The target is a phosphotyrosine protein phosphatase I domain-containing protein from unclassified Deltaproteobacteria.

Target sequence: MDWNYGRIIMVCSGNICRSPMAQELARLKFEERGLRPMIISMGTLGIVGRPAEPHAVEAIAQIGGDLSRHSSQSLSRGLVDVADVVFGMDATHMVAIRQCGTNAFKNSKLLAKYHTPPKAEIWDPVGGSLADFCFVRDEISSCLDAWFRTEVE

Starting minibinder sequence: MQRPERLFPDELKAADAAWKAGDREKLRRALKKLADRIKEEYPDADDETAESMARSYAKSYRLLNRLR

In silico complex, binder last:
Amino acid sequence: MDWNYGRIIMVCSGNICRSPMAQELARLKFEERGLRPMIISMGTLGIVGRPAEPHAVEAIAQIGGDLSRHSSQSLSRGLVDVADVVFGMDATHMVAIRQCGTNAFKNSKLLAKYHTPPKAEIWDPVGGSLADFCFVRDEISSCLDAWFRTEVE
Amino acid sequence: MQRPERLFPDELKAADAAWKAGDREKLRRALKKLADRIKEEYPDADDETAESMARSYAKSYRLLNRLR
């Protein structure tokens, strides 16, 4: 087992749509590989204690995940700066991650860069339809698959 | 860490007002001004990145207003 990722953090703005979905998607993909890293998600807006959006919960449930107990949390500088990898969904998240410290900057990745072709962002589906959330779920999943392939190579 | 509403208060308010009014052209102009301010604050951001950040900050501003 050659994985060096014990602590993984997903960051978006509200921690109610994209980063909770990314957290659960990553957990499922690591589980498929017999691995159980610590995976958490955080938001840059300081929204605390709120559930994932209903469409995010449903989109994840459709593929066998569970976000029903998710509770939003703020970006924690200390946790971000000791993570093995930190994913941002867009450039505003990357700015916030970089400000957490030197290790955070070094280990930060823009998730959308793993899209084929690379994109500038994972689009924010907040306020959208279930179909919008499912589209974003699938984009995140595809980017994570590509990230996994990069680590194997 | 400085929050975008402290860095770009007038630009975010203008974008929010244009969005609420459904005024597509006014919103486009407000987001352009916000992107210009973002490039001033983050000189390494190219135009595409600054425009993406502008849309993200404006949408986040709307979310915060809904939840407050």

Every structure and binding outcome here is a computed prediction, untested by experiment.

The first candidate applies M53K/R55N/Y57L to the starting design, our initial template. On binder helix 4, Met53 rests against the target's Ala91 and Thr92, Arg55 grazes Glu121, and Tyr57 lies on Thr92. These mutations sharply reduce predicted binding, and the template stays. No reliable pose emerges. Putting a charge in place of methionine and removing an aromatic ring could both be costly, but we cannot apportion the blame.

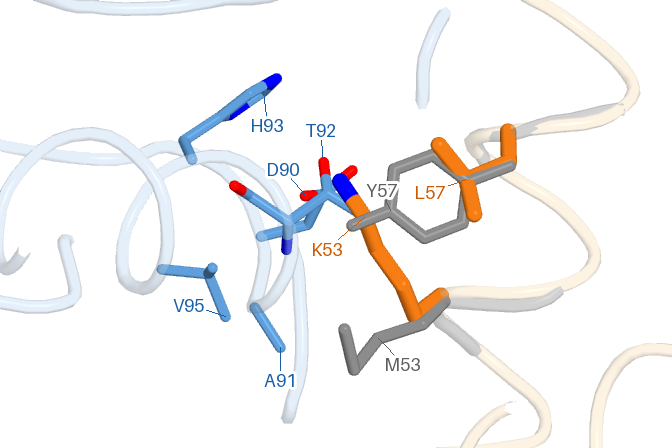
M53K and Y57L laid onto the earlier design's pose near target Asp90, Ala91, Thr92, His93 and Val95, with old side chains gray, new ones orange and target residues blue. The close-ups each come from a single predicted structure, whose polar contacts are dashed; a bond that most other predictions lack is treated as absent in the text.

E48D shortens a helix 4 glutamate that only brushes the target's Ala120. Computationally, this candidate binds more favorably than the template and replaces it. Asp48 keeps the negative charge but has no lasting contact with the target, so the contacts leave the gain unexplained.

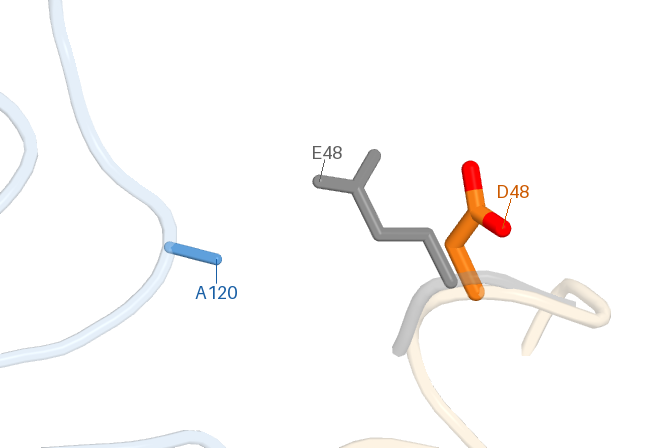
E48D beside target Ala120.

R3N alters helix 1. Arg3 hydrogen-bonds to the backbone of target Leu45 in the starting design, but in the current template it merely skims Leu45 and Gly46. Predicted binding worsens, and Arg3 stays. Asn3 makes no persistent contact, perhaps because it lacks the reach.

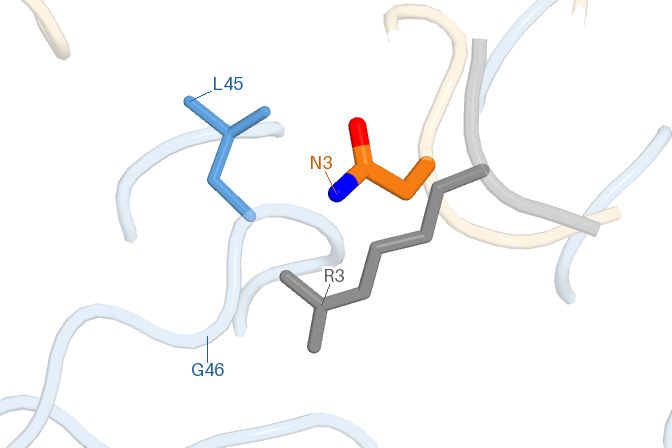
R3N with target Leu45 and Gly46.

L67F enlarges a leucine at the end of helix 4 that leans on the target's Ile47 and Arg50. The mutation does essentially nothing to predicted binding and is not kept. Phe67 retains both partners and adds Ile16. There appears to be room for a ring here, but little reward for it.

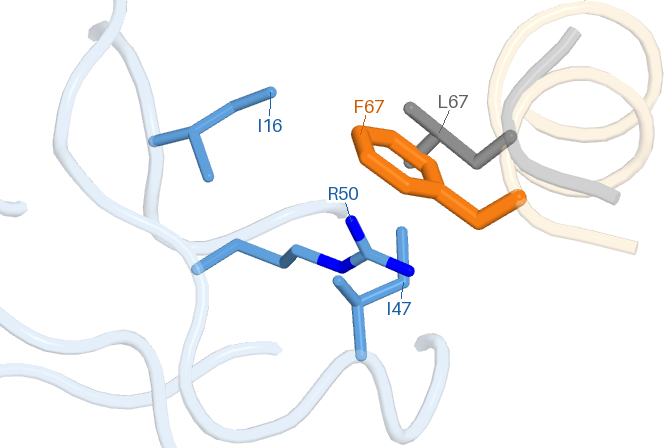
L67F among target Ile16, Ile47 and Arg50.

R3E reverses the charge of Arg3, with its light touch on target Leu45 and Gly46. In the model, this candidate binds comparably to the template, which is retained. Glu3 grazes the target's Gln99, while binder Gln2 settles on Leu45 and binder Met1 leaves Leu75. A positive charge seems dispensable at this position.

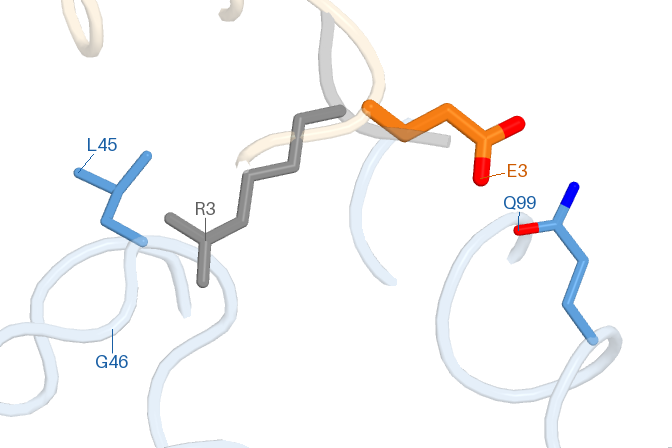
R3E with target Leu45, Gly46 and Gln99.

Next is S60V, in the middle of helix 4, where Ser60 hydrogen-bonds to the target's Ser13 and sits against Leu45. Predicted binding falls steeply, so the serine remains. The model finds no convincing pose. Valine removes the hydroxyl and adds a branch close to the backbone, which a tight, partly polar site may not accept.

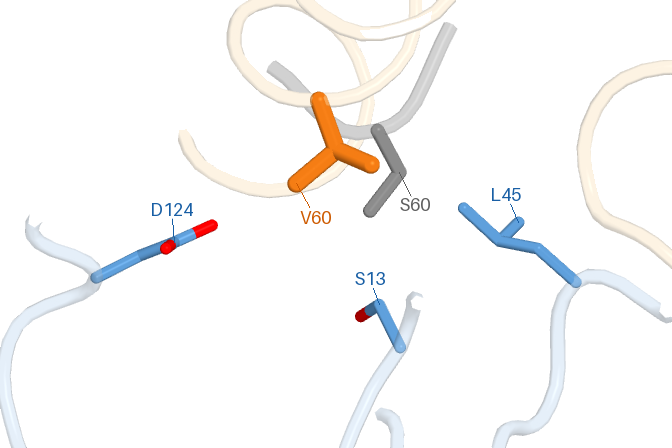
S60V near target Ser13, Leu45 and Asp124.

S52N changes the helix 4 serine that hydrogen-bonds to the target's Glu121. Its effect on predicted binding is negligible, and the template stands. Asn52 loses the bond and makes only glancing contact with Ala120 and Glu121, suggesting that this bond contributes little.

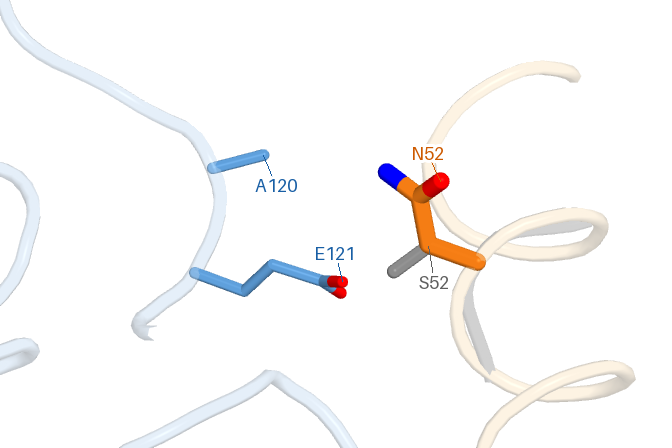
S52N beside target Ala120 and Glu121.

R3I puts a branched hydrophobic residue where Arg3 skims target Leu45 and Gly46. The computed binding is far less favorable than the template's, and the mutation is dropped. Ile3 has no stable contact, and binder Met1 loses target Leu75, although that also happens with R3E at no cost. The contacts do not explain so large a decline. One reading of the results at position 3 is that it prefers a long, charged side chain.

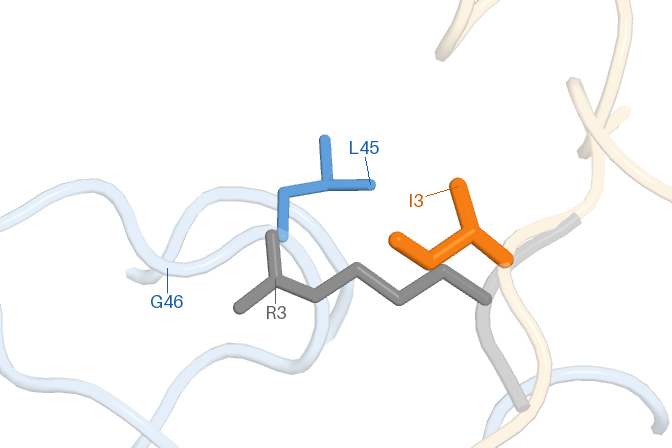
R3I with target Leu45 and Gly46.

Y42A/S52H/L63I changes the loop residue Tyr42, which lies on target Val95, along with Ser52, bonded to Glu121, and Leu63, nestled against Ile16 and Ile47. Predicted binding deteriorates badly, and none of these mutations is kept. No dependable pose is found. Losing the tyrosine ring, adding bulk at 52 or moving the branch at 63 might each contribute, and this candidate cannot separate them.

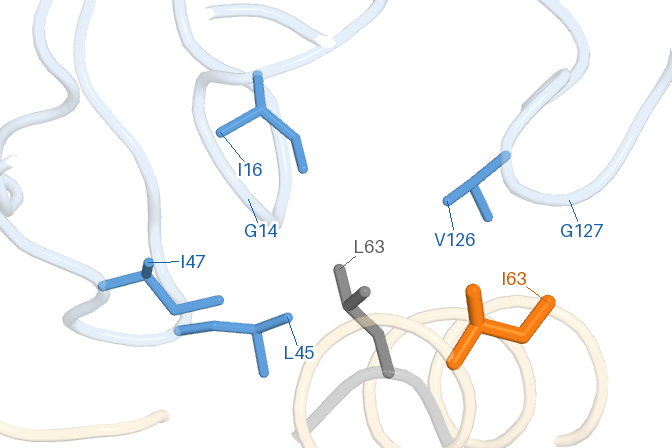
L63I among target Gly14, Ile16, Leu45, Ile47, Val126 and Gly127.

S60E places a longer, charged side chain where Ser60 meets the target's Ser13 and Leu45. This greatly reduces predicted binding, leaving the template unchanged. Glu60 still hydrogen-bonds to Ser13 and presses on Ser13 and Leu45, but binder Ser56 loses its bond to Thr92 and binder Leu63 loses Ile47. Taken with S60V, this suggests that size matters: a larger residue may displace the helix even when it preserves the local bond.

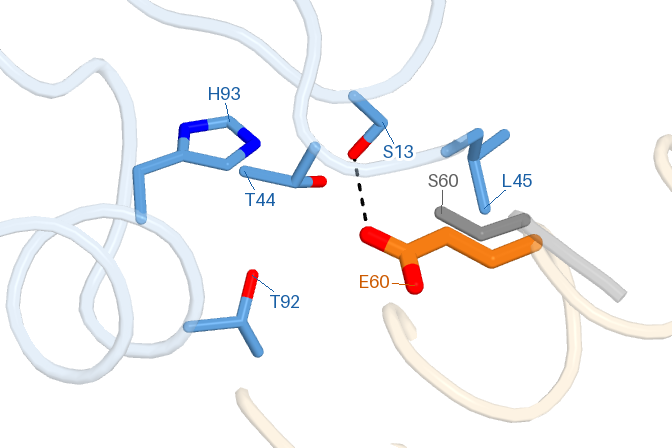
S60E near target Ser13, Thr44, Leu45, Thr92 and His93.

P4F replaces a helix 1 proline that has no regular contact with the target. Computationally, the candidate binds better and becomes the template. Phe4 lies against target Leu45 and the pose shifts, with binder Arg55 forming a salt bridge to Glu121 and binder Met1 leaving Leu75. Covering more of the hydrophobic leucine probably helps, though the salt bridge or the removal of proline's backbone constraint may share the credit.

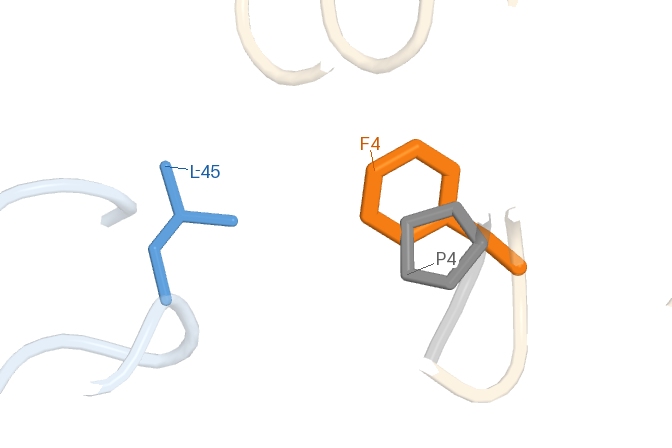
P4F beside target Leu45.

R37K exchanges one positive residue for another on helix 3, where Arg37 does not engage the target. Predicted binding holds, and the template is not replaced. Lys37 also stays clear of the target, as one might expect of a conservative change away from the interface.

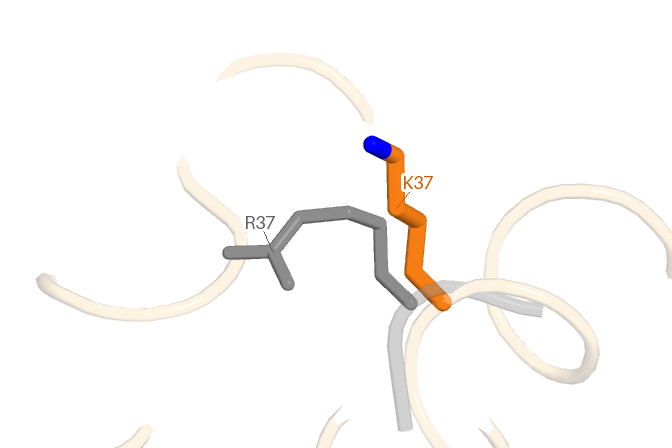
R37K, with no target residue close enough to be drawn.

L27H/R37K/D48E combines two helix 3 mutations, at residues with no sustained target contact, with a reversal at Asp48, which in this template brushes target Ala120. The combination improves predicted binding and is carried forward as the template. Glu48 now rests on Ala120, His27 and Lys37 remain out of contact, and binder Lys59 stops packing against Asp124. R37K alone makes little difference, which points toward the other mutations without isolating either. Since E48D helps in the starting design, the preferred residue at 48 may depend on the pose.

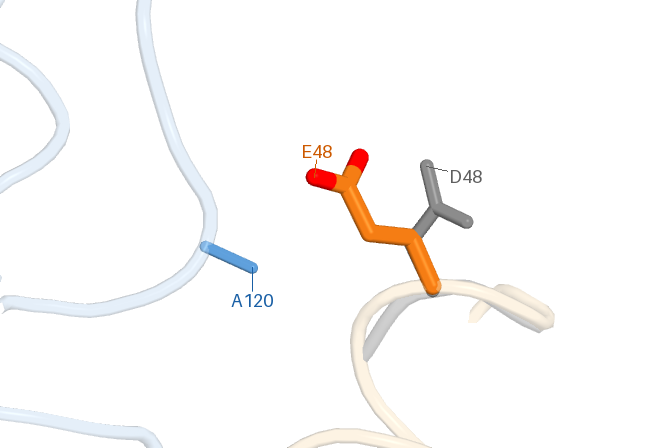
D48E beside target Ala120.

Y57S strips the ring from Tyr57, which covers the target's Thr92. The modelled binding is much less favorable, so the tyrosine stays. Ser57 scarcely reaches Thr92. Binder Phe4 picks up Thr92 and binder Met1 picks up Leu45, but these contacts apparently cannot replace the broad surface of the ring.

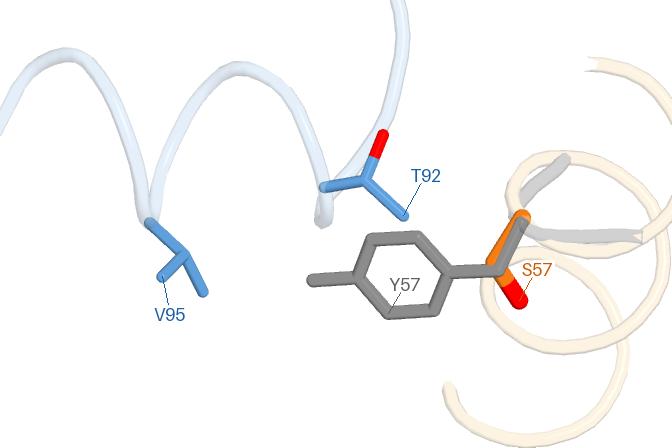
Y57S with target Thr92 and Val95.

Y42R substitutes a flexible, charged side chain for the loop tyrosine lying on target Val95. Predicted binding weakens, and the template is kept. Arg42 only grazes Val95, and binder Lys59 loses its salt bridge to Asp124. A flat ring is probably the better partner for valine's methyl groups.

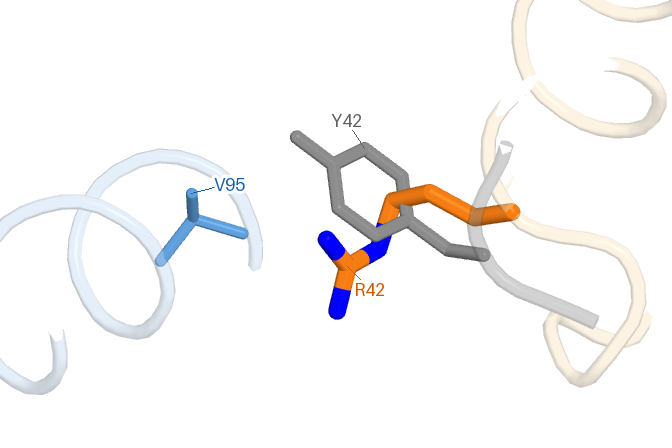
Y42R beside target Val95.

Y57I exchanges Tyr57, on target Thr92, for a smaller aliphatic residue. This reduces predicted binding severely, and the mutation is discarded. Ile57 still contacts Thr92, and binder Phe4 gains Thr92 and Val95, but binder Leu67 loses Ile47 at the end of the helix. Hydrophobicity alone seems insufficient. With serine also faring poorly, and leucine appearing in the first candidate, the tyrosine's size and shape may be what seats the helix.

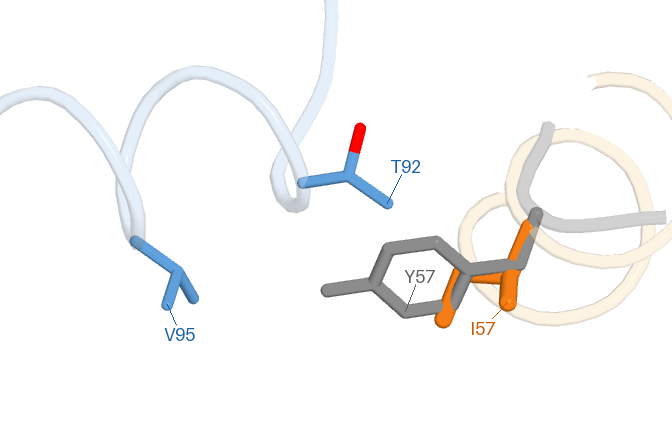
Y57I with target Thr92 and Val95.

The best design overall is the template produced by L27H/R37K/D48E. Because position 48 has returned to glutamate, it differs from the start by P4F/L27H/R37K. It is predicted to bind far better than the starting design, with a confidently modelled interface.

Final sequence: MQRFERLFPDELKAADAAWKAGDREKHRRALKKLADKIKEEYPDADDETAESMARSYAKSYRLLNRLR

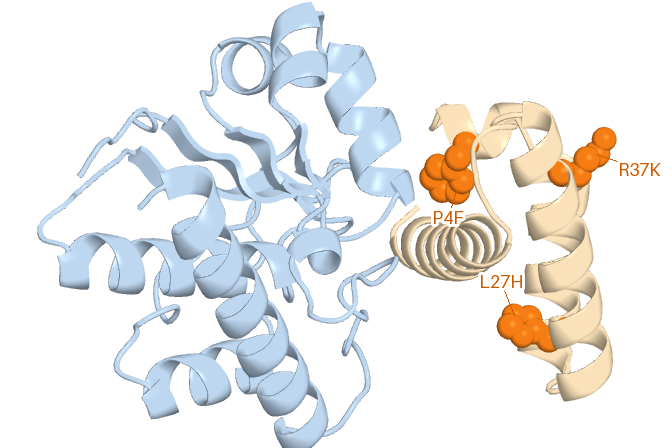
The whole final complex, with the target pale blue, the binder pale orange and the side chains that differ from the start as orange spheres.

For this target, the predictions favor a binder whose helix 4 spans two largely nonpolar patches. At one, binder Met53 and Tyr57 cover target Ala91 and Thr92, while the loop's Tyr42 covers Val95, and tyrosine is preferred to the alternatives tried at both 42 and 57. At the other, binder Leu63, Leu64 and Leu67 meet target Leu45 and Ile47. Phenylalanine is tolerated at 67 and beneficial at 4, where it reaches Leu45 when introduced. Between the patches, position 60 favors a small serine.

Polar contacts complete the modelled interface. Binder Ser56 hydrogen-bonds to target Asp90 and Thr92, and binder Arg55 and Lys59 pair with the acidic Glu121 and Asp124, though none of these binder residues is tested alone. Position 52 accepts serine or asparagine, and either acidic residue can serve at 48, depending on context. The predictions argue against enlarging Ser60, shrinking Tyr57, trading Tyr42 for arginine, or placing asparagine or isoleucine at position 3.